User: The target is a peptidoglycan DD-metalloendopeptidase family protein from Croceicoccus.

Target sequence: MRGVVILLVSLSMPLASAAGSGASAAEPPGHGPAPRDRDTAANRRLPVEGTILSAYHARDAAGLRNPGVTIAARASAPVIAPRAGEIAFAGPFRGHGMVVIIRHPARLTSVIAGLGELAVVPGQPVGRGALLGRAGGDPARIFYQIRCDGRPIDPLRVSEGEDR

Starting minibinder: MSFEERLRRLDRRMERAREANDLHGALEALAAILEYRQQGESLGLTPEQRRELDERADEYKRVFREVNRRAAQ

Modelled complex:
């Protein structure tokens, strides 16, 4: 299988990393001038409060589209479950802190990376808004991908009333 | 696609990620098998097939952790 995994690499350690410079220092210009209100208006659908650094399908410097959203957050910001489900995986993810995978009803799955602390364990049921952990890093960056039937979809277009 | 074919494709994805020391590929493969396991009842998998998926998903978790550990060195 090719490294389509590059999608997760563009999760931003190299591209958004004012971070450590160990990553590419800057968010790619393709992030574009976004209206301020749009960047904050989507917080209720996201697992963490913050500013969107890279929106769904935004292209990185290599032209690869973001398979989720990348969010700049405060250090140690609480990271919550965006939908009810069950923790399918939780553990380290080098270069990106910790990752949590949540199985939801209606063939949905969330992948959330960038946590520095975990408050959940595999097998644990979680409600919407349940604490998953806290954002890692300074600056903190959270990657959020939601998948439907095995494919990434736009996290900001998933209807709250259609938790399928 | 049959259960056996889907599982072989997933196994090949994870094997390639392991061989290439590709942590992000391993995460993608792990997510994919966890999705497949979630769908198992609606796909009409037999109890034996569902058990095999459970065991294979646990193996994928171990592979992901192994690749992750190598990357941390």
């Amino acid at each position: 299988m090719r490294g389509v995994v590059i999608l997760l690499v563009s999760l931003s350690m190299p591209l958004a990393s004012a971070a450590g410079s160990g990553a590419s220092a800057a968010e790619p210009p393709g992030h574009g001038p976004a209206p301020r209100d749009r960047d904050t208006a989507a917080n209720r659908r996201l697992p963490v409060e913050g500013t969107i650094l890279s929106a769904y399908h935004a292209r990185d410097a290599a032209g690869l589209r973001n398979p989720g959203v990348t969010i700049a957050a405060r250090a140690s910001a609480p990271v919550i479950a965006p939908r009810a489900g069950e923790i399918a995986f939780a553990g380290p993810f080098r270069g990106h802190g910790m990752v949590v995978i949540i199985r939801h009803p209606a063939r949905l799955t969330s992948v959330i990376a960038g946590l520095g602390e975990l408050a959940v364990v595999p097998g644990q049921p979680v409600g919407r808004g349940a604490l998953l952990g806290r954002a890692g890093g300074d600056p903190a960056r959270i990657f959020y991908q939601i998948r439907c039937d095995g494919r990434p979809i736009d996290p900001l277009r998933v209807s709250e009333g259609e938790d399928r | 696609m049959s259960f056996e074919e889907r599982l072989r494709r997933l196994d090949r994805r994870m094997e390639r990620a392991r061989e290439a020391n590709d942590l992000h590929g391993a995460l993608e493969a792990l997510a994919a098998i966890l999705e497949y396991r979630q769908q198992g009842e609606s796909l009409g998998l037999t109890p034996e097939q569902r058990r095999e998926l459970d065991e294979r998903a646990d193996e994928y978790k171990r592979v992901f952790r192994e690749v992750n550990r190598r990357a941390a060195q």

All structures and binding effects here are predictions from modelled interfaces, not measurements.

How does p.Arg37Tyr alter the way the binder recognises the target?

Advisor: Predicted recognition worsens. Arg37, in the binder's second helix, sits near the target's like-charged Arg103. Tyrosine removes that apparent repulsion and rests against Arg103, so the contacts don't explain the loss. The starting design remains the reference.

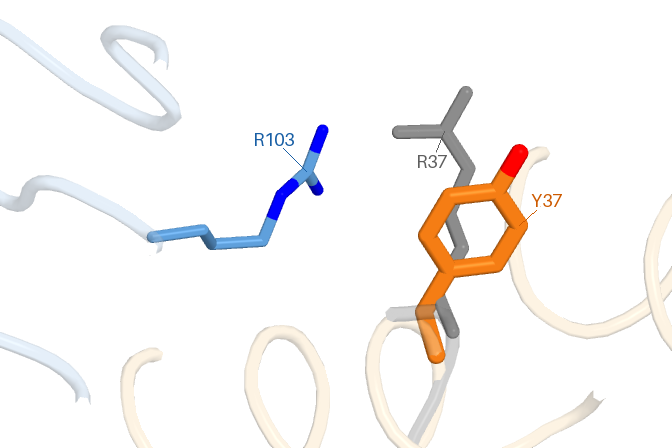
Close-up of p.Arg37Tyr with target Arg103, showing the old side chain in gray, the new in orange and the target in blue. The close-ups each come from a single predicted structure, whose polar contacts are dashed; the text goes by what most predictions agree on, which may be fewer bonds.

User: Is p.Leu34Lys a gain or a loss for binding?

Advisor: A large predicted loss, with no reliable docking arrangement. Leu34, also in the second helix, lies against target Ala88 and Ile101. Lysine would put a charge on this nonpolar strand surface, probably at a high cost in shed water.

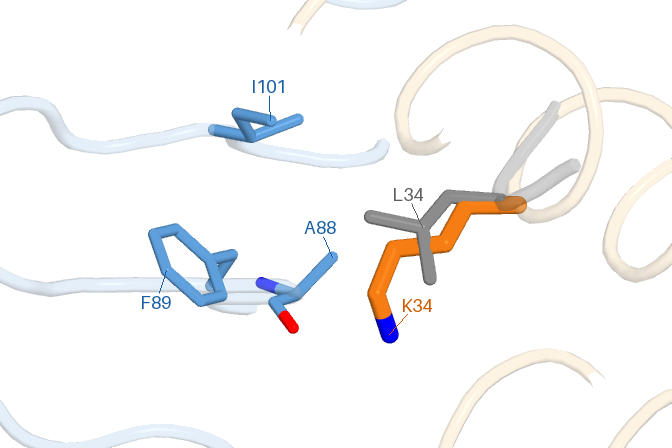
p.Leu34Lys overlaid on the earlier pose, with target Ala88, Phe89 and Ile101.

User: Characterise the binding outcome of p.Phe64Trp.

Advisor: Predicted binding is severely impaired. From the binder's third helix, Phe64 nestles against target Phe89, Phe93 and Val99. Tryptophan is also aromatic, but its larger ring system may not fit, and the mutant cannot be placed with confidence.

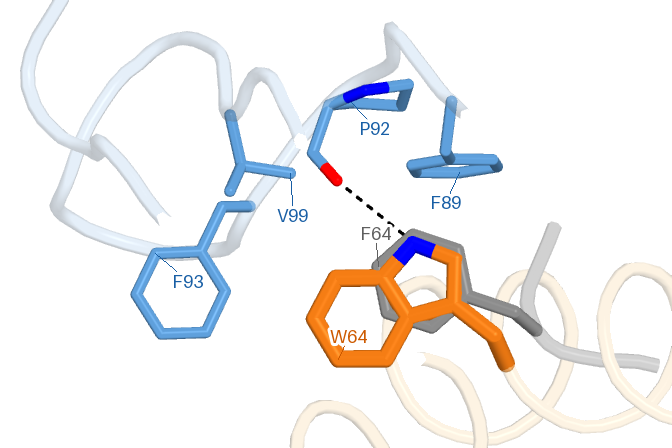
p.Phe64Trp with target Phe89, Pro92, Phe93 and Val99.

User: Tighter or looser binding after p.Arg13Glu + p.His24Phe?

Advisor: Much looser, by prediction, and the pose is uncertain. Arg13, in the first helix, has no lasting target contact. His24, in the second, touches target Phe93 and His96 and hydrogen-bonds to the latter. Phenylalanine cannot form that bond, which may matter, though the two changes cannot be separated.

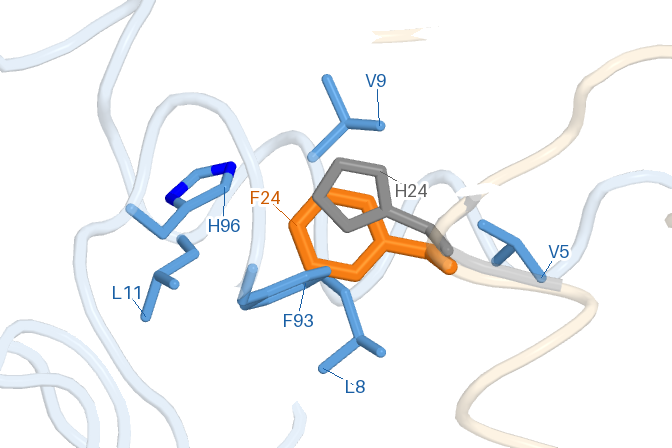
p.His24Phe overlaid on the earlier pose, with target residues including Phe93 and His96.

User: Report the expected binding outcome of p.Phe64Ile relative to the reference.

Advisor: Likely far worse, with no dependable pose. Isoleucine stays hydrophobic but gives up the flat ring that meets target Phe89 and Phe93. Since tryptophan also fares badly, this site seems to need phenylalanine's particular size and shape.

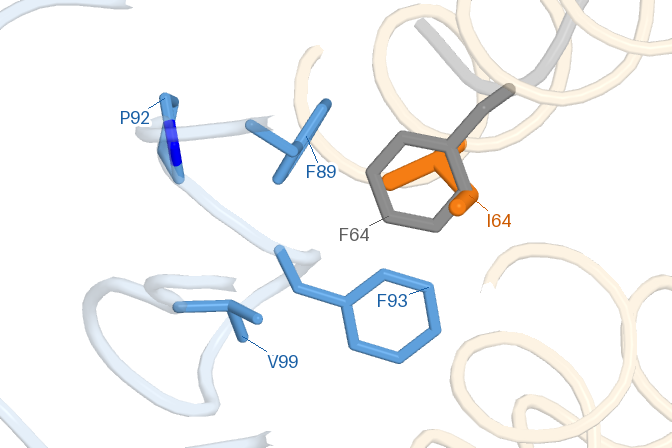
p.Phe64Ile with target Phe89, Pro92, Phe93 and Val99.

User: How does p.Arg16Glu alter recognition of the target?

Advisor: Predicted recognition is essentially unchanged. Neither side chain at this first-helix position holds on to the target, which may be why the charge reversal is tolerated. Elsewhere, binder Gln39 gains a hydrogen bond to target Asp149, without evident benefit. The reference stays.

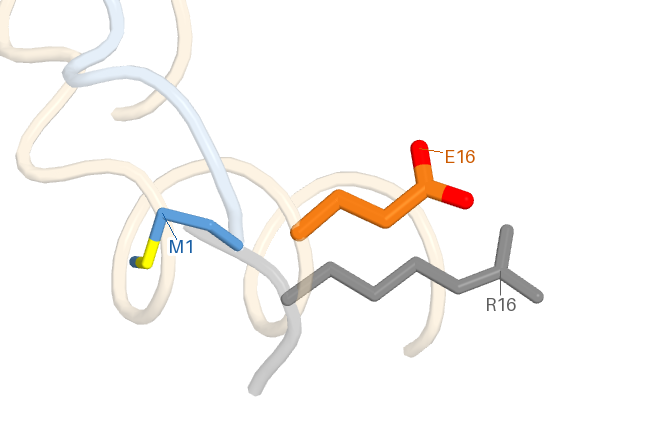
p.Arg16Glu with target Met1.

User: Does p.Leu30Ala come out as a gain or a loss?

Advisor: Seemingly a heavy loss: the model finds no convincing way to dock it. Leu30 extends from the second helix to target Phe89 and Ile101. Alanine's methyl group is probably too short to cover them, leaving a gap in the hydrophobic contact.

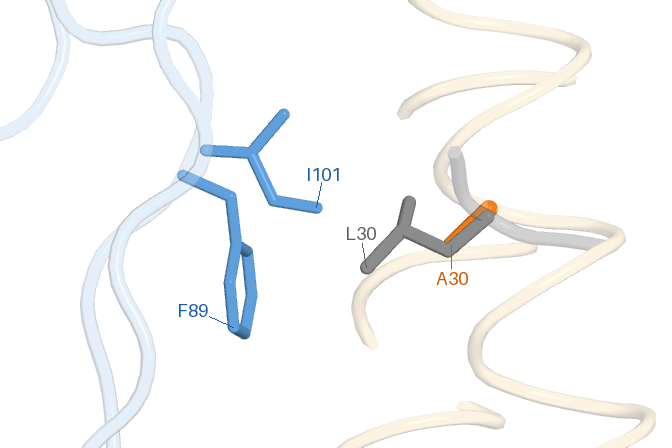
p.Leu30Ala overlaid on the earlier pose, with target Phe89 and Ile101.

User: Characterise binding after p.Gln38Ala + p.Ser42Glu.

Advisor: Predicted binding improves, making this mutant the new reference. Both changes lie late in the second helix. Ala38 keeps glutamine's contact with target Arg103 but loses its hydrogen bond to the His104 backbone. Ser42 only grazes the target's loop residue Arg107, whereas the longer, negative Glu42 forms a salt bridge with it. Binder Gln39 now leans on Arg107 too. The charge pairing plausibly helps, but neither change is tested alone.

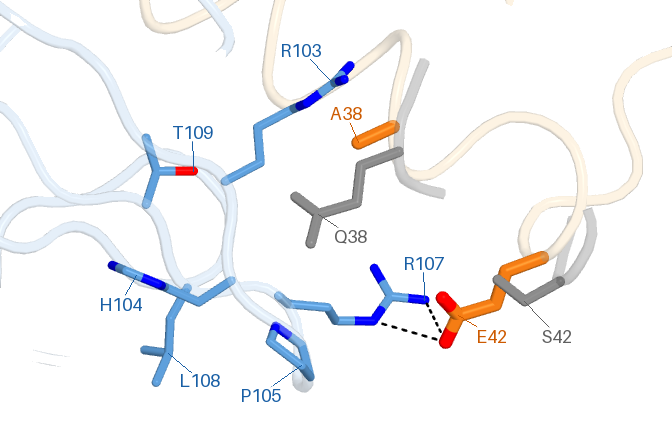
p.Gln38Ala + p.Ser42Glu with target residues including Arg103, His104 and Arg107.

User: Is binding tighter or looser with p.Glu35Gln?

Advisor: Looser, in the model. Binder Glu35 lies against target Thr109 and Arg147, forms a salt bridge with Arg147 and hydrogen-bonds to the Gly150 backbone. Neutral glutamine keeps the Gly150 bond, adds one to the Arg107 backbone and touches Asp149, but leaves Thr109 and Arg147. The new contacts apparently cannot replace the charge pair.

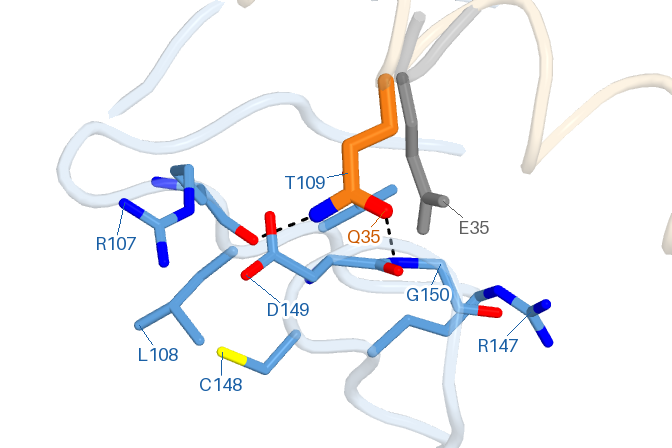
p.Glu35Gln with target residues including Arg107, Thr109, Arg147, Asp149 and Gly150.

User: Report the expected outcome of p.Leu34Lys on the current reference.

Advisor: Likely far worse, again without a trustworthy pose. Leu34 still covers target Ala88 and Ile101, and the added salt bridge at binder position 42 does not appear to make a charge here tolerable.

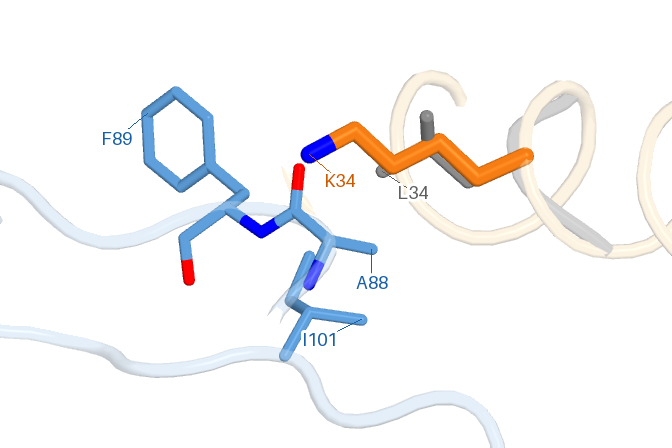
p.Leu34Lys overlaid on the preceding design's pose, with target Ala88, Phe89 and Ile101.

User: What does p.Leu27Arg do to recognition?

Advisor: Predicted recognition worsens sharply, and no clear binding position emerges. Leu27, in the second helix, sits against target Phe93 and Val99. Arginine's long, charged side chain is probably hard to bury among these oily residues.

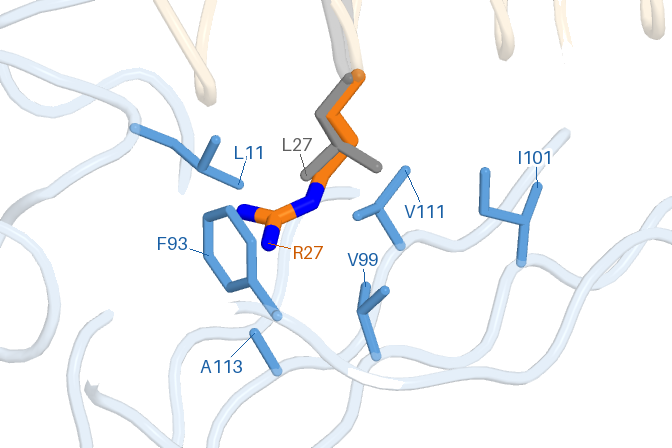
p.Leu27Arg overlaid on the earlier pose, with target residues including Phe93, Val99 and Ile101.

User: Would you call p.Asn68Glu a gain or a loss?

Advisor: A loss, according to the prediction. Asn68, in the third helix, touches target Arg94 and hydrogen-bonds to its backbone. Glutamate retains a backbone bond but lies against Pro92 and Phe93 instead, with no salt bridge to Arg94. An unpaired charge beside nonpolar rings may be the cost.

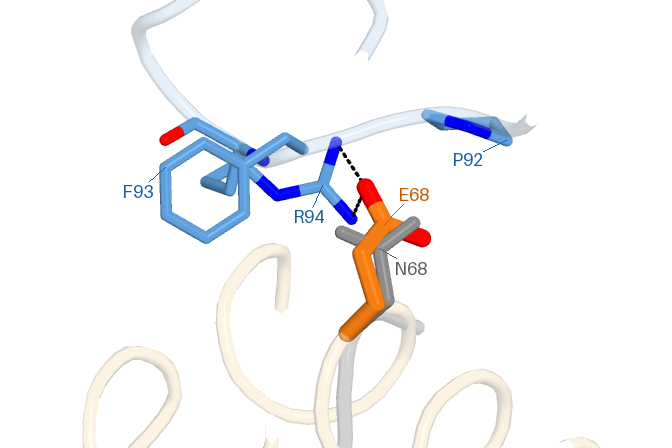
p.Asn68Glu with target Pro92, Phe93 and Arg94.

User: Characterise the outcome of p.Leu30Arg + p.Glu35Tyr.

Advisor: Predicted binding is greatly impaired, with the pose unresolved. Arginine would bring charge to where Leu30 meets target Phe89 and Ile101, while tyrosine cannot keep Glu35's salt bridge to target Arg147. Both positions are sensitive in single mutants, so either change could be responsible, or both.

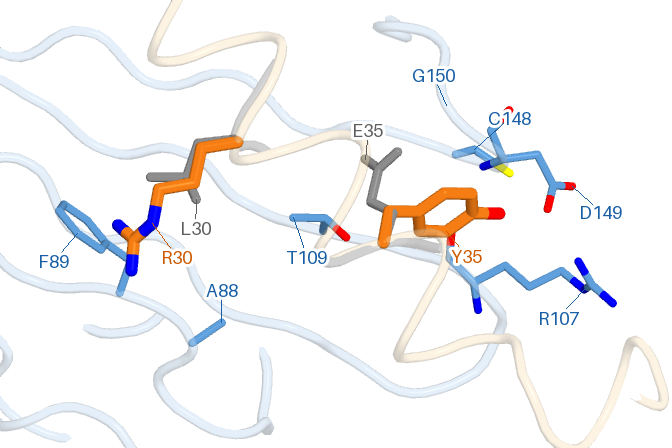
p.Leu30Arg + p.Glu35Tyr overlaid on the earlier pose, with target residues including Phe89, Thr109 and Gly150.

User: Tighter or looser after p.Asp22Trp + p.Gln39Arg?

Advisor: Looser, as computed, and the binder shifts on the target. Asp22, in a binder loop, has no persistent contact, whereas tryptophan reaches target Ile6, Val9 and Ser10. Arg39 gains a salt bridge to target Asp149 and still touches Arg107, but trades glutamine's hydrogen bond there for a nearby like charge. Repulsion or the shift may outweigh the new contacts, and neither change can be singled out.

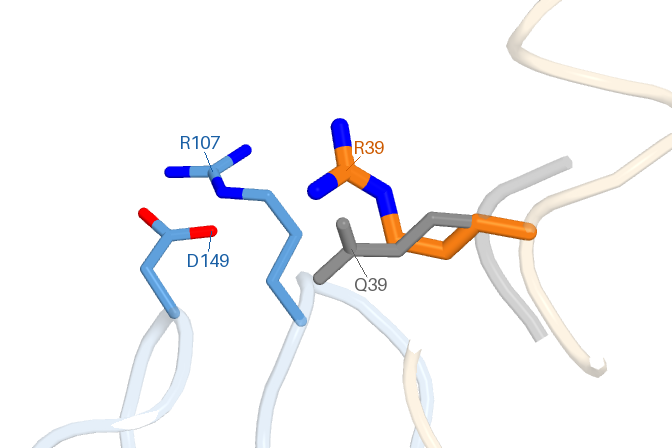
p.Gln39Arg with target Arg107 and Asp149.

User: Report the expected effect of p.Tyr60Phe against the reference.

Advisor: Likely improved, and this mutant becomes the reference. The change removes a hydroxyl in the third helix. Neither ring has a sustained contact with the target, so the interface doesn't explain the gain. Better packing within the binder is only a guess.

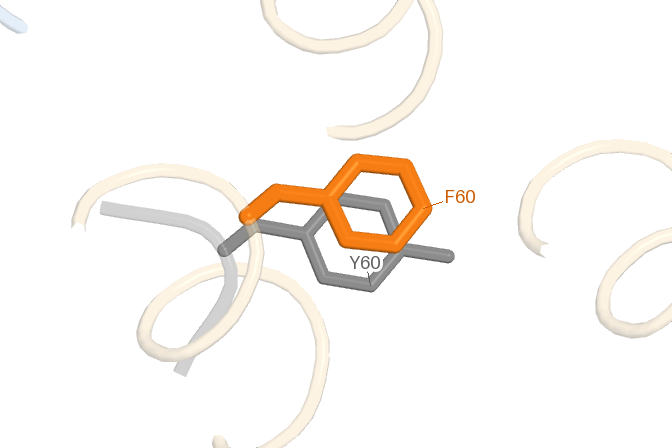
Close-up of p.Tyr60Phe, with no target residue near enough to be drawn.

User: How does p.Ala31Val alter recognition?

Advisor: Predicted recognition improves, so the change is kept. Ala31, in the second helix, only brushes target Ile101, Val111 and Arg147. Valine's extra methyl groups settle against them, probably filling spare room.

The pose also moves. Binder Glu35 gains a hydrogen bond to target Thr109, and binder Lys61 one to the Ala88 backbone. Binder Arg13 no longer sits near the like-charged target Arg147, while Leu27 loses target Val99 and Glu28 its hydrogen bond to target Gln145. The benefit may partly reflect this resettling.

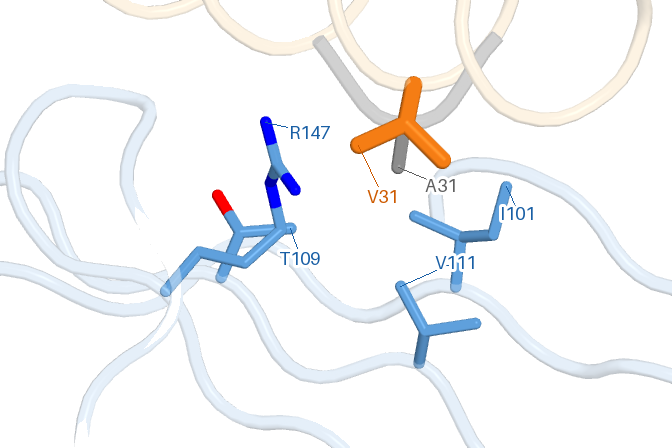
p.Ala31Val with target Ile101, Thr109, Val111 and Arg147.

User: Which design is best overall?

Advisor: The one carrying p.Ala31Val + p.Gln38Ala + p.Ser42Glu + p.Tyr60Phe. It is predicted to bind far better than the starting design, with a confidently modelled interface.

Final sequence: MSFEERLRRLDRRMERAREANDLHGALEALVAILEYRAQGEELGLTPEQRRELDERADEFKRVFREVNRRAAQ

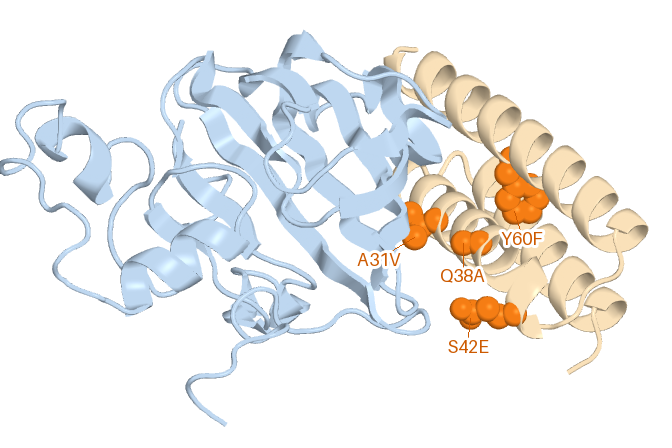
The whole final complex, with the target pale blue, the binder pale orange and side chains that differ from the start as orange spheres.

User: What does this target want from a binder?

Advisor: The predictions favor a closely fitted hydrophobic face over the target's strand residues Ala88, Phe89, Phe93, Ile101 and Val111. On the binder, that means leucines at 27, 30 and 34, valine rather than alanine at 31, and phenylalanine at 64.

Around that face, they favor binder glutamates matched to target arginines: Glu35 with Arg147, and Glu42 with Arg107, the latter supported only together with Ala38. Neutral Asn68 suits the backbone of target Arg94, and His24 seems worth keeping beside target His96. Away from the interface, phenylalanine is preferred to tyrosine at binder position 60.

They argue against putting charge into the hydrophobic face, shrinking Leu30, reshaping Phe64 or neutralising Glu35. Extra contacts alone are no guide, since Tyr37 and the Trp22–Arg39 pair add some yet lower predicted binding.